Side-chain changes in a nanobody against a Desulfovibrionaceae acylphosphatase

A helix lying beside a strand poses a mixed chemical problem, because a binder has to deal with charged side chains, nonpolar ones and backbone groups all close together. On this acylphosphatase from Desulfovibrionaceae, the site put glutamates and arginines among leucines, a valine and a tryptophan. All structures and binding changes here were computed, and none was measured at the bench.

Target sequence: MIRSYHCVVTGKVQGVFFRAWVSDQAAALKLGGWTRNLDEGKVEVLMQGDETNIAEMRTRLLVGPPLSQVKDLKCEWIDYDTEHKAFEIR

Starting nanobody: EVQLVESGGGVVQPGGSLRLSCAASGFTFSRYGMYWYRQAAGIERELIAAINARGLPFYVDSVKGRFTISRDNSENTMYLQMNSLRAEDTGLYYCARDPPLDVPSIEGILAYRSWGQGTLVTVSS

Backbone model:
């Protein structure tokens, strides 16, 4: 099990290049994991890596890319069964 | 008992400058990211700048190039240098600490923060 940081982003976050932006930010922070769209217009982000960089990514998620409006961000540590050395869009 | 005290607000003309300070106590300042928020009348508080524990800054587009966030870990103080101020920058400015990663999100991370009185910035001629 790999300790991973799991976030669900709510707001105007689909159709605004949110996942591509998340992937770019996570790669710059050397984080592994993935991001995907959920039902109800939400975005899911799973992150693995350095805790300082995970905290930085969480801060960036509060703002999002241009044209997005982040209304809520819910995050927690989870045990995850797969190690991700790179960051992917699903 | 986390304490954050904002200061440095005032009345300035458009194009003017102010430097805000956030004095911190009750925690190990150097281990945490820090934020500046502002709140204009009738509008929700908005994040405008952040600085992580390693000193890396982050800015929203509306202040990028005009505002500079910094920190002095030896003085437990964060700063916001505000240049080229505009009327739209008028509001109460709050500092906040990044919550720990293990804080569960009950109503979202934004609702978790406690807020002080802030420091008022008024940009008018």
């Amino acid at each position: 099990m790999i300790r991973s940081y799991h976030c669900v982003v709510t707001g105007k976050v689909q159709g605004v290049f949110f996942r591509a932006w998340v992937s770019d930010q996570a790669a710059a922070l050397k984080l592994g994991g993935w991001t995907r769209n959920l039902d109800e217009g939400k975005v899911e982000v799973l992150m693995q890596g350095d805790e300082t960089n995970i905290a930085e990514m969480r801060t960036r998620l509060l703002v999002g890319p241009p044209l997005s409006q982040v209304k809520d961000l819910k995050c927690e540590w989870i045990d995850y069964d797969t190690e991700h050395k790179a960051f992917e869009i699903r | 008992e986390v304490q954050l005290v904002e200061s440095g607000g005032g009345v300035v003309q458009p194009g003017g400058s102010l430097r805000l300070s956030c004095a911190a106590s009750g925690f190990t300042f150097s281990r945490y990211g820090m934020y500046w928020y502002r709140q204009a009348a009738g509008i929700e508080r908005e994040l405008i700048a952040a600085i992580n524990a390693r000193g890396l800054p982050f800015y929203v587009d509306s202040v990028k190039g005009r505002f500079t966030i910094s920190r002095d870990n030896s003085e437990n103080t964060m700063y916001l240098q505000m240049n080229s101020l505009r009327a739209e920058d008028t509001g109460l400015y709050y500092c906040a600490r990044d919550p720990p990663l293990d804080v569960p999100s009950i109503e979202g991370i934004l609702a978790y923060r406690s807020w002080g009185q802030g420091t008022l910035v008024t940009v008018s001629s």

Numbering ran sequentially along each chain, with no antibody scheme. In the starting model, the nanobody's CDR2 and nearby framework lay against the target helix around E56 to V63, while CDR3 reached across target R58 toward the strand carrying L73 and C75. This was the first working design.

L101D + S105G appeared to leave predicted affinity far lower. Binder L101 had nestled among target Y5, E51, I54, A55, R58 and W77, whereas S105 only grazed the strand. Placing a carboxylate in that largely nonpolar hollow, next to a glutamate, was a plausible cause, but the variant could not be placed reliably and the changes were not separated.

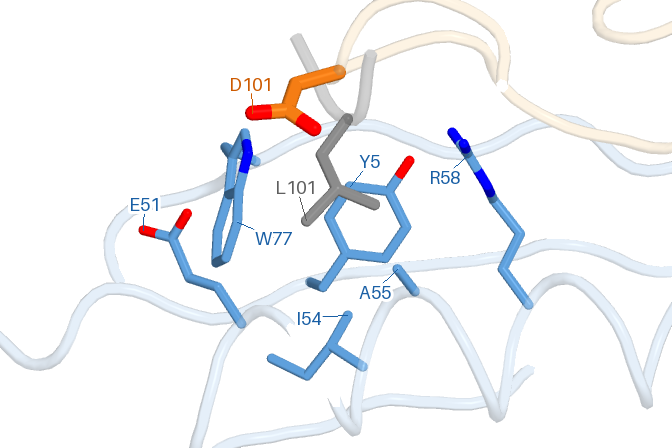
L101D laid onto the earlier pose, with the old side chain gray, the new one orange and target Y5, E51, I54, A55, R58 and W77 blue. The close-ups each come from a single predicted structure, whose polar contacts are dashed; the description keeps to bonds found in a majority of the models.

After L56N, predicted affinity was level with the working design, which stayed as it was. This CDR2 leucine had only brushed target E56 and R60, and asparagine brushed E56 alone, so there was probably little to lose.

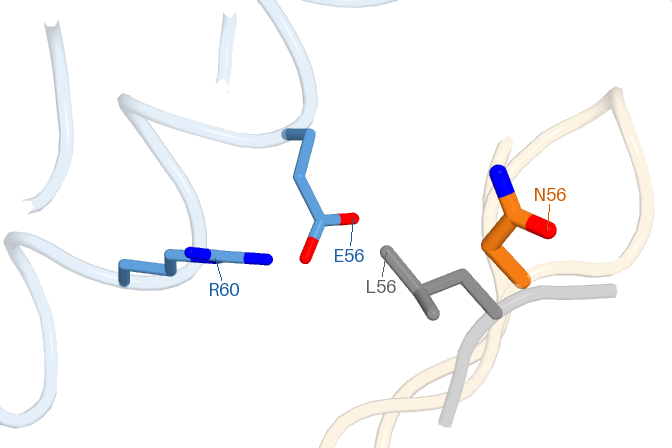
L56N beside target E56 and R60.

With P99Q + L101Y in place, the binder was predicted to underperform the working design badly. Binder P99 had made a backbone hydrogen bond to target R58, close to the hollow occupied by L101. Losing proline's rigidity while enlarging a nearby side chain may have disturbed CDR3, though there was no trustworthy pose and neither change could be blamed alone.

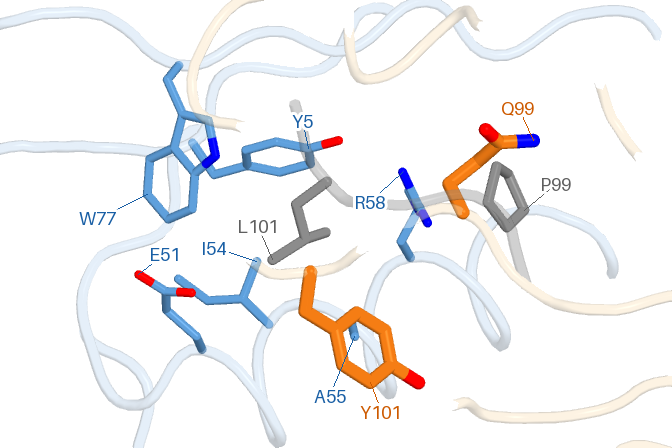
P99Q + L101Y laid onto the earlier pose, near target Y5, A55, R58 and W77.

F58L improved predicted binding and entered the working design. The CDR2 phenylalanine had rested against target R60 and V63, and leucine kept both while adding T59. A smaller, branched side chain may have fitted the helix more closely. The gain came even though binder R54 lost its salt bridge to target D50 and its contacts with target T52 and N53.

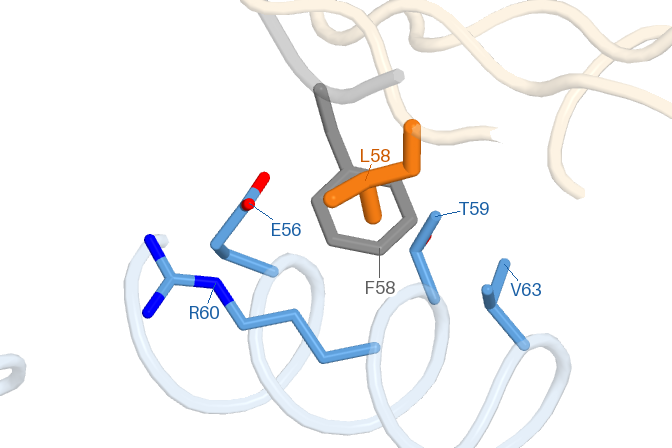
F58L with target E56, T59, R60 and V63.

N52Y + L101W seemed strongly unfavorable to modelled binding. Binder N52 had hydrogen-bonded to target E56, and L101 had occupied the hollow by target Y5 and W77. Large rings could have crowded either spot, but the variant gave no dependable structure to check.

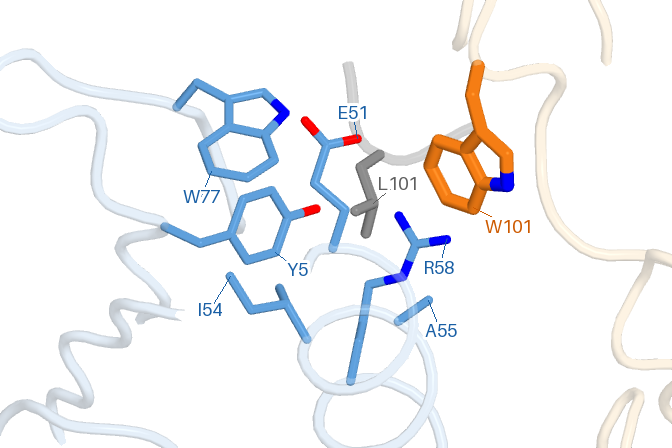
L101W laid onto the earlier pose, among target Y5, I54, A55 and W77.

A50T + P100A apparently left predicted affinity where it was, and the pair was not kept. In CDR2, threonine settled against target T59, which alanine had hardly reached. In CDR3, position 100 lost a backbone hydrogen bond to target R58, while binder I106 picked up target E76. These shifts either offset one another or mattered little.

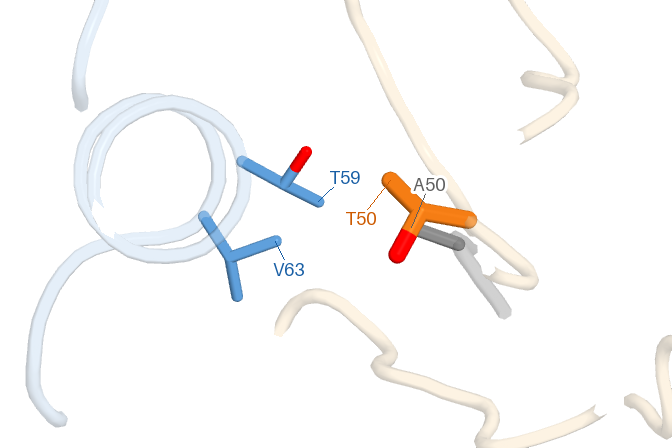
A50T beside target T59 and V63.

After S105I + R113M, the binder showed a large predicted gain in affinity, and both changes were carried forward. Binder S105 had only skimmed the target strand, but isoleucine lay against R58 and C75 and formed a backbone-to-backbone hydrogen bond with C75. Binder R113 had no steady contact, and methionine just reached target L62, which binder I109 now also met. A branched residue suited to strand geometry may have helped CDR3 pair with the target, and removing a positive charge may also have contributed.

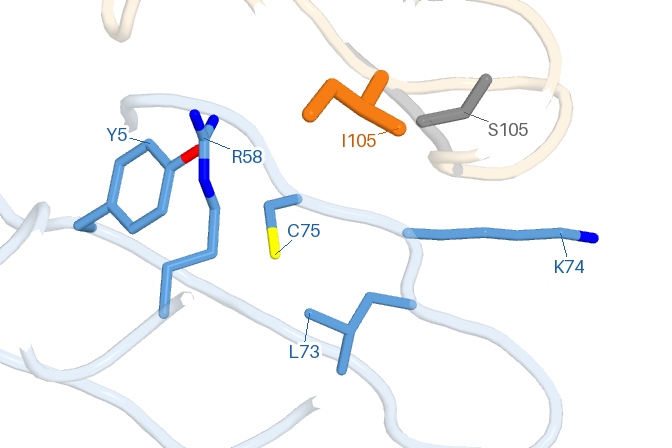
S105I with target R58, L73, K74 and C75.

Carrying I106W + I109E, the binder fell short of the working design in predicted binding. Tryptophan gained contact with target E76. Glutamate kept the backbone bonds of position 109 to target D72 and L73 and added a salt bridge to R58, but gave up isoleucine's contact with L62. The salt bridge may not have repaid the cost of putting a charge beside leucines, although the tryptophan could also have been responsible.

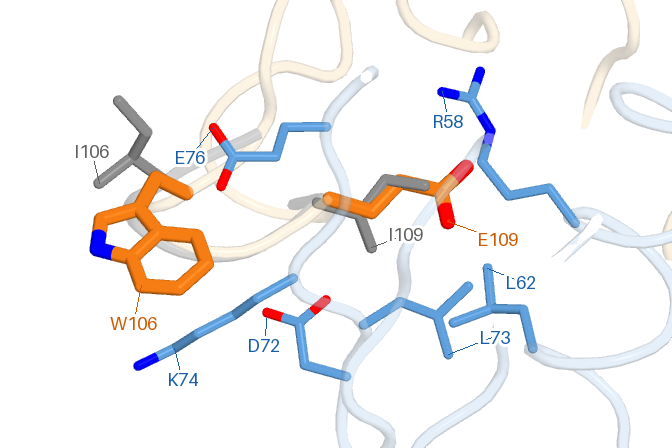
I106W + I109E near target R58, L62, D72, L73 and E76.

With N52T + R54L, computed binding improved, and the pair joined the working design. Threonine kept the hydrogen bond to target E56 and added packing against E56 and T59. Binder R54 had by then only grazed target T52, whereas leucine leaned on E56 and made a backbone hydrogen bond to it. Binder L56 also closed onto target R60, suggesting a snugger CDR2 overall. Elsewhere, binder D98 traded its salt bridge with target R58 for a hydrogen bond to T59, which lost its bond to binder Y35.

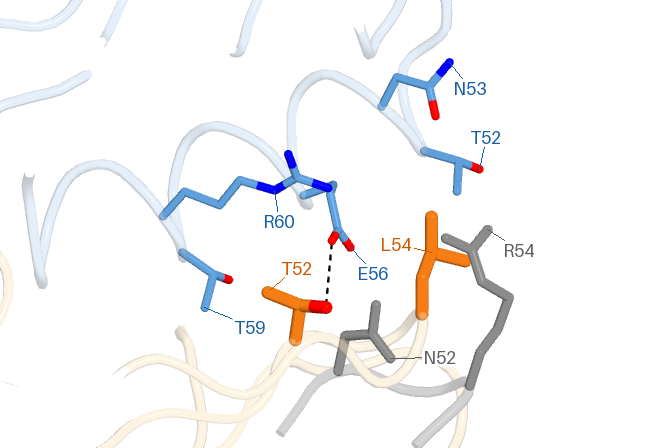
N52T + R54L with target T52, N53, E56, T59 and R60.

I105V seemed inconsequential for predicted binding and was not adopted. Valine lost isoleucine's contact with target R58 but kept K74, C75 and the backbone pairing, while binder I109 came against R58. The extra carbon of isoleucine therefore looked dispensable.

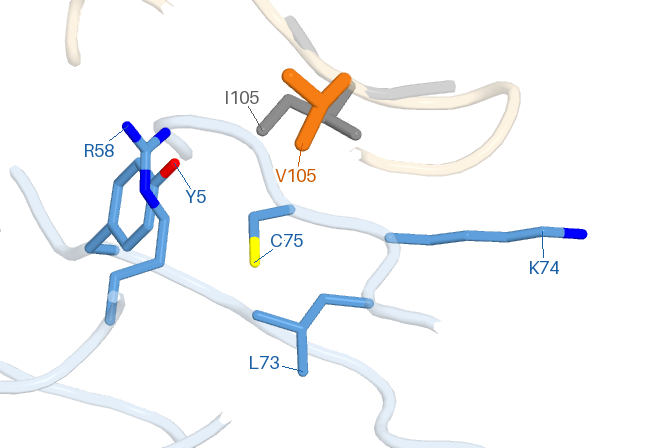
I105V beside target R58, K74 and C75.

L101Y on its own appeared to leave expected affinity unchanged, so leucine stayed. Tyrosine kept target A55 and the backbone hydrogen bond to W77, exchanging contacts with Y5, E51 and I54 for R58. The position could evidently accept a ring. That cast suspicion on P99Q in the earlier pairing, though the working design had changed in between.

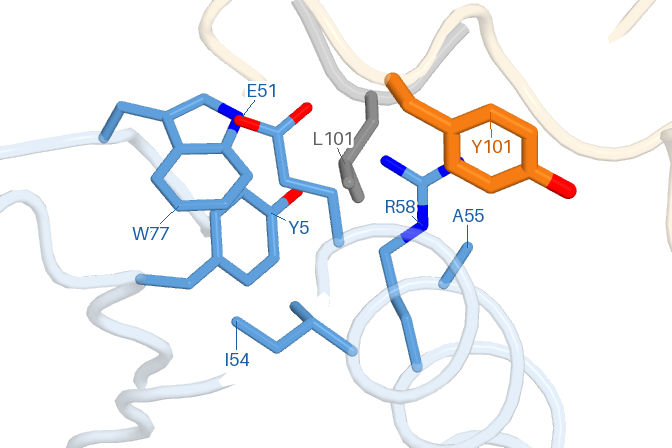
L101Y among target Y5, E51, I54, A55, R58 and W77.

After P100D + I105T, predicted affinity was on a par with the working design, which was retained. Binder position 100 made only glancing contact with target R58 either way. Threonine replaced isoleucine's packing with hydrogen bonds to the backbone of target L73 and C75, and preserved the main-chain pairing with C75. Like isoleucine and valine, it branches at the beta carbon, so shape may have counted for more than greasiness.

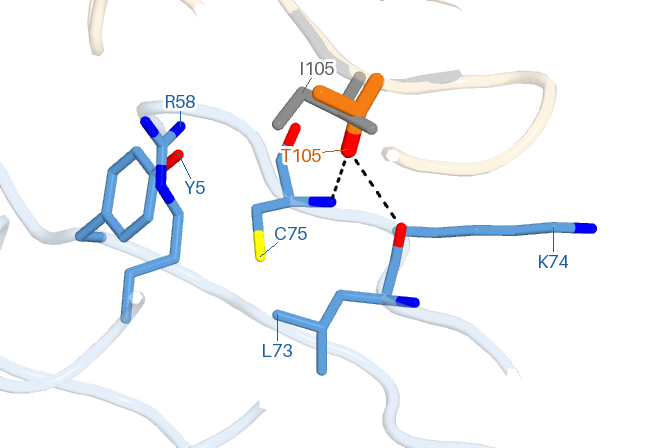
I105T with target R58, L73, K74 and C75.

With I105V + G108N in place, the binder matched the working design in the prediction and did not replace it. Asparagine rested on target D72, which glycine had scarcely met, but binder I109 lost its backbone pairing with target L73. Valine held only the backbone bond to target C75, the feature shared by all the branched residues tried there.

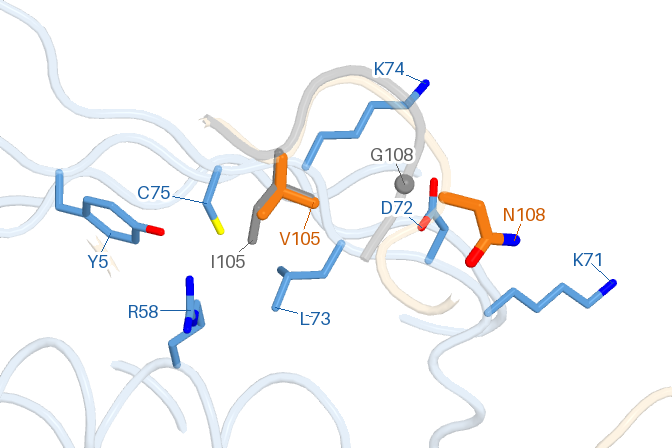
I105V + G108N along target D72, L73, K74 and C75.

Under I109Y, modelled binding held steady, and isoleucine was retained. Tyrosine still covered target L62 and L73 and kept the backbone bond to D72. It lost the main-chain pairing with L73 but gained packing and a hydrogen bond with R58. Unlike the earlier glutamate, it was uncharged and still reached L62, which may explain the tolerance.

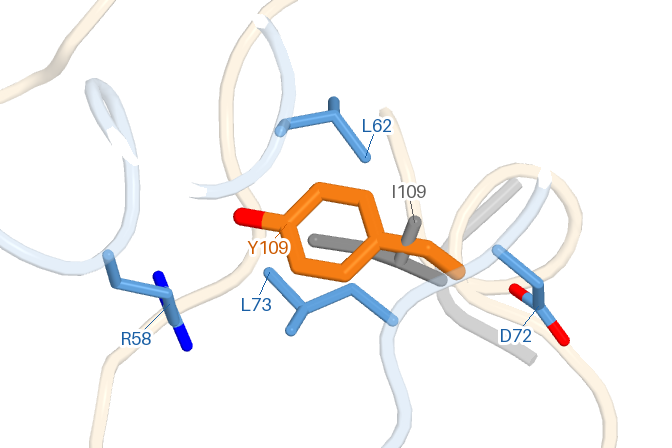
I109Y with target R58, L62, D72 and L73.

A50I + L58T seemed very unfavorable to predicted binding. Binder position 50 remained only lightly in touch with target T59 and V63. Threonine at 58 kept target V63 but lost R60, and the binder's framework D61 lost its hydrogen bond to the backbone of target L67. Poorer coverage of the helix or crowding by the new isoleucine could have contributed, but these modest shifts did not fully explain so large a drop.

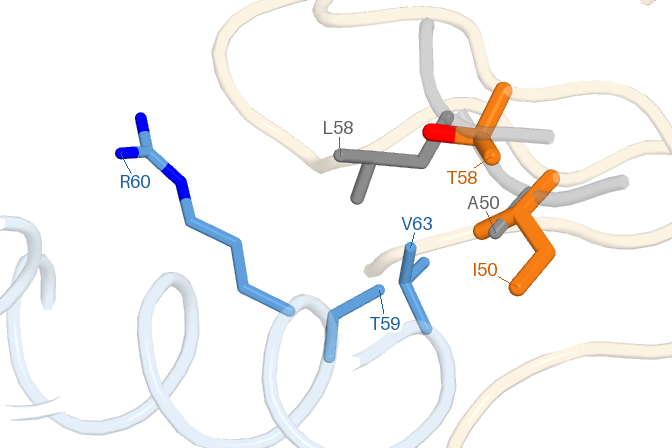
A50I + L58T beside target T59, R60 and V63.

L54Y + P99E appeared to leave computed affinity lower. Tyrosine kept the contacts with target E56 and reached further, to target L29, T52 and N53. Glutamate kept the backbone bond to target R58 but lost proline's packing there and formed no salt bridge, while binder I105 lost its packing against target C75. A loosened CDR3 would fit both variants that replaced P99, though neither isolated that change.

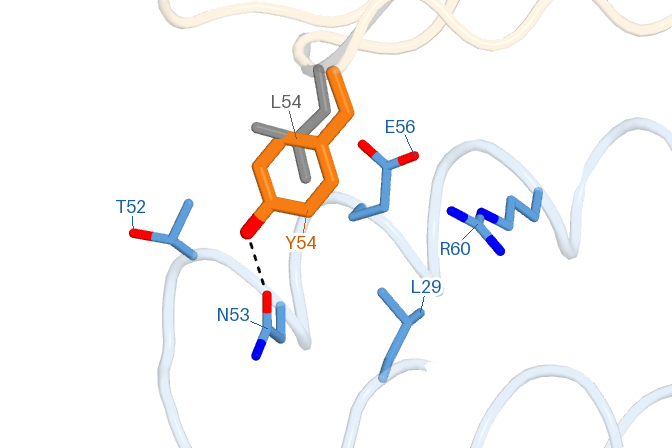
L54Y with target L29, T52, N53, E56 and R60.

After L54G + D102E, the binder showed about the same predicted affinity, and the pair was left out. Glycine lost leucine's packing on target E56 but kept the backbone hydrogen bond. In CDR3, D102 had only brushed target W77, while glutamate formed a salt bridge with target R3 at the price of approaching the like-charged E51. Either the side chain at 54 mattered little or the effects cancelled.

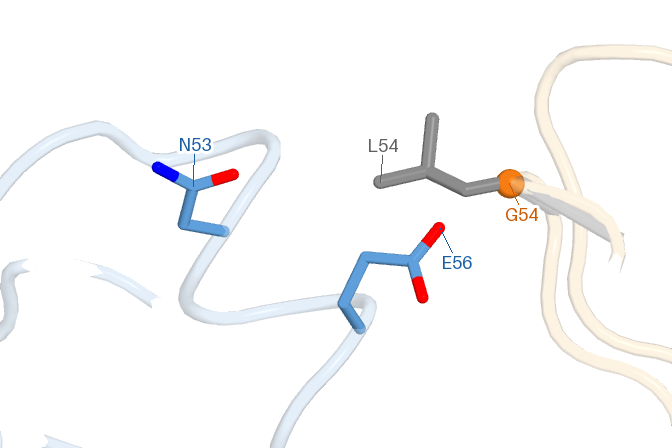
L54G beside target N53 and E56.

The best design overall was the starting nanobody with N52T + R54L + F58L + S105I + R113M. It was predicted to bind far better than the start, with a confidently modelled interface.

Final sequence: EVQLVESGGGVVQPGGSLRLSCAASGFTFSRYGMYWYRQAAGIERELIAAITALGLPLYVDSVKGRFTISRDNSENTMYLQMNSLRAEDTGLYYCARDPPLDVPIIEGILAYMSWGQGTLVTVSS

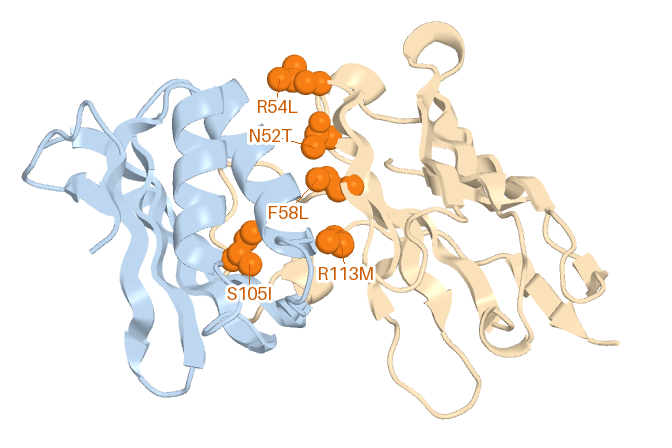
The final complex, with the target pale blue, the binder pale orange and the side chains that differ from the start as orange spheres.

Along the target helix, the predictions favored compact, uncharged side chains. The clearest case was leucine at binder 58, against target R60 and V63. Threonine at binder 52 and leucine at 54 were favored as a pair around target E56, although the backbone bond at 54 may have mattered more than its side chain. Binder Y35 and L47 covered target L62 but were never varied.

In CDR3, the predictions favored keeping proline at 99 against target R58 and leucine or tyrosine at 101 by target A55. The target strand was best served by a beta-branched residue at binder 105, paired with the backbone of C75, and by isoleucine or tyrosine at 109 over L73 and neighboring L62. Binder M113 belonged with that set, since its share of the gain was never separated. The choices to avoid, all inferred from combined changes, were acidic residues at binder 101 or 109, replacement of P99, large rings at 52 and 101 together, and A50I + L58T. Extra salt bridges were no dependable route to better predicted binding, which more often accompanied close packing and backbone hydrogen bonds.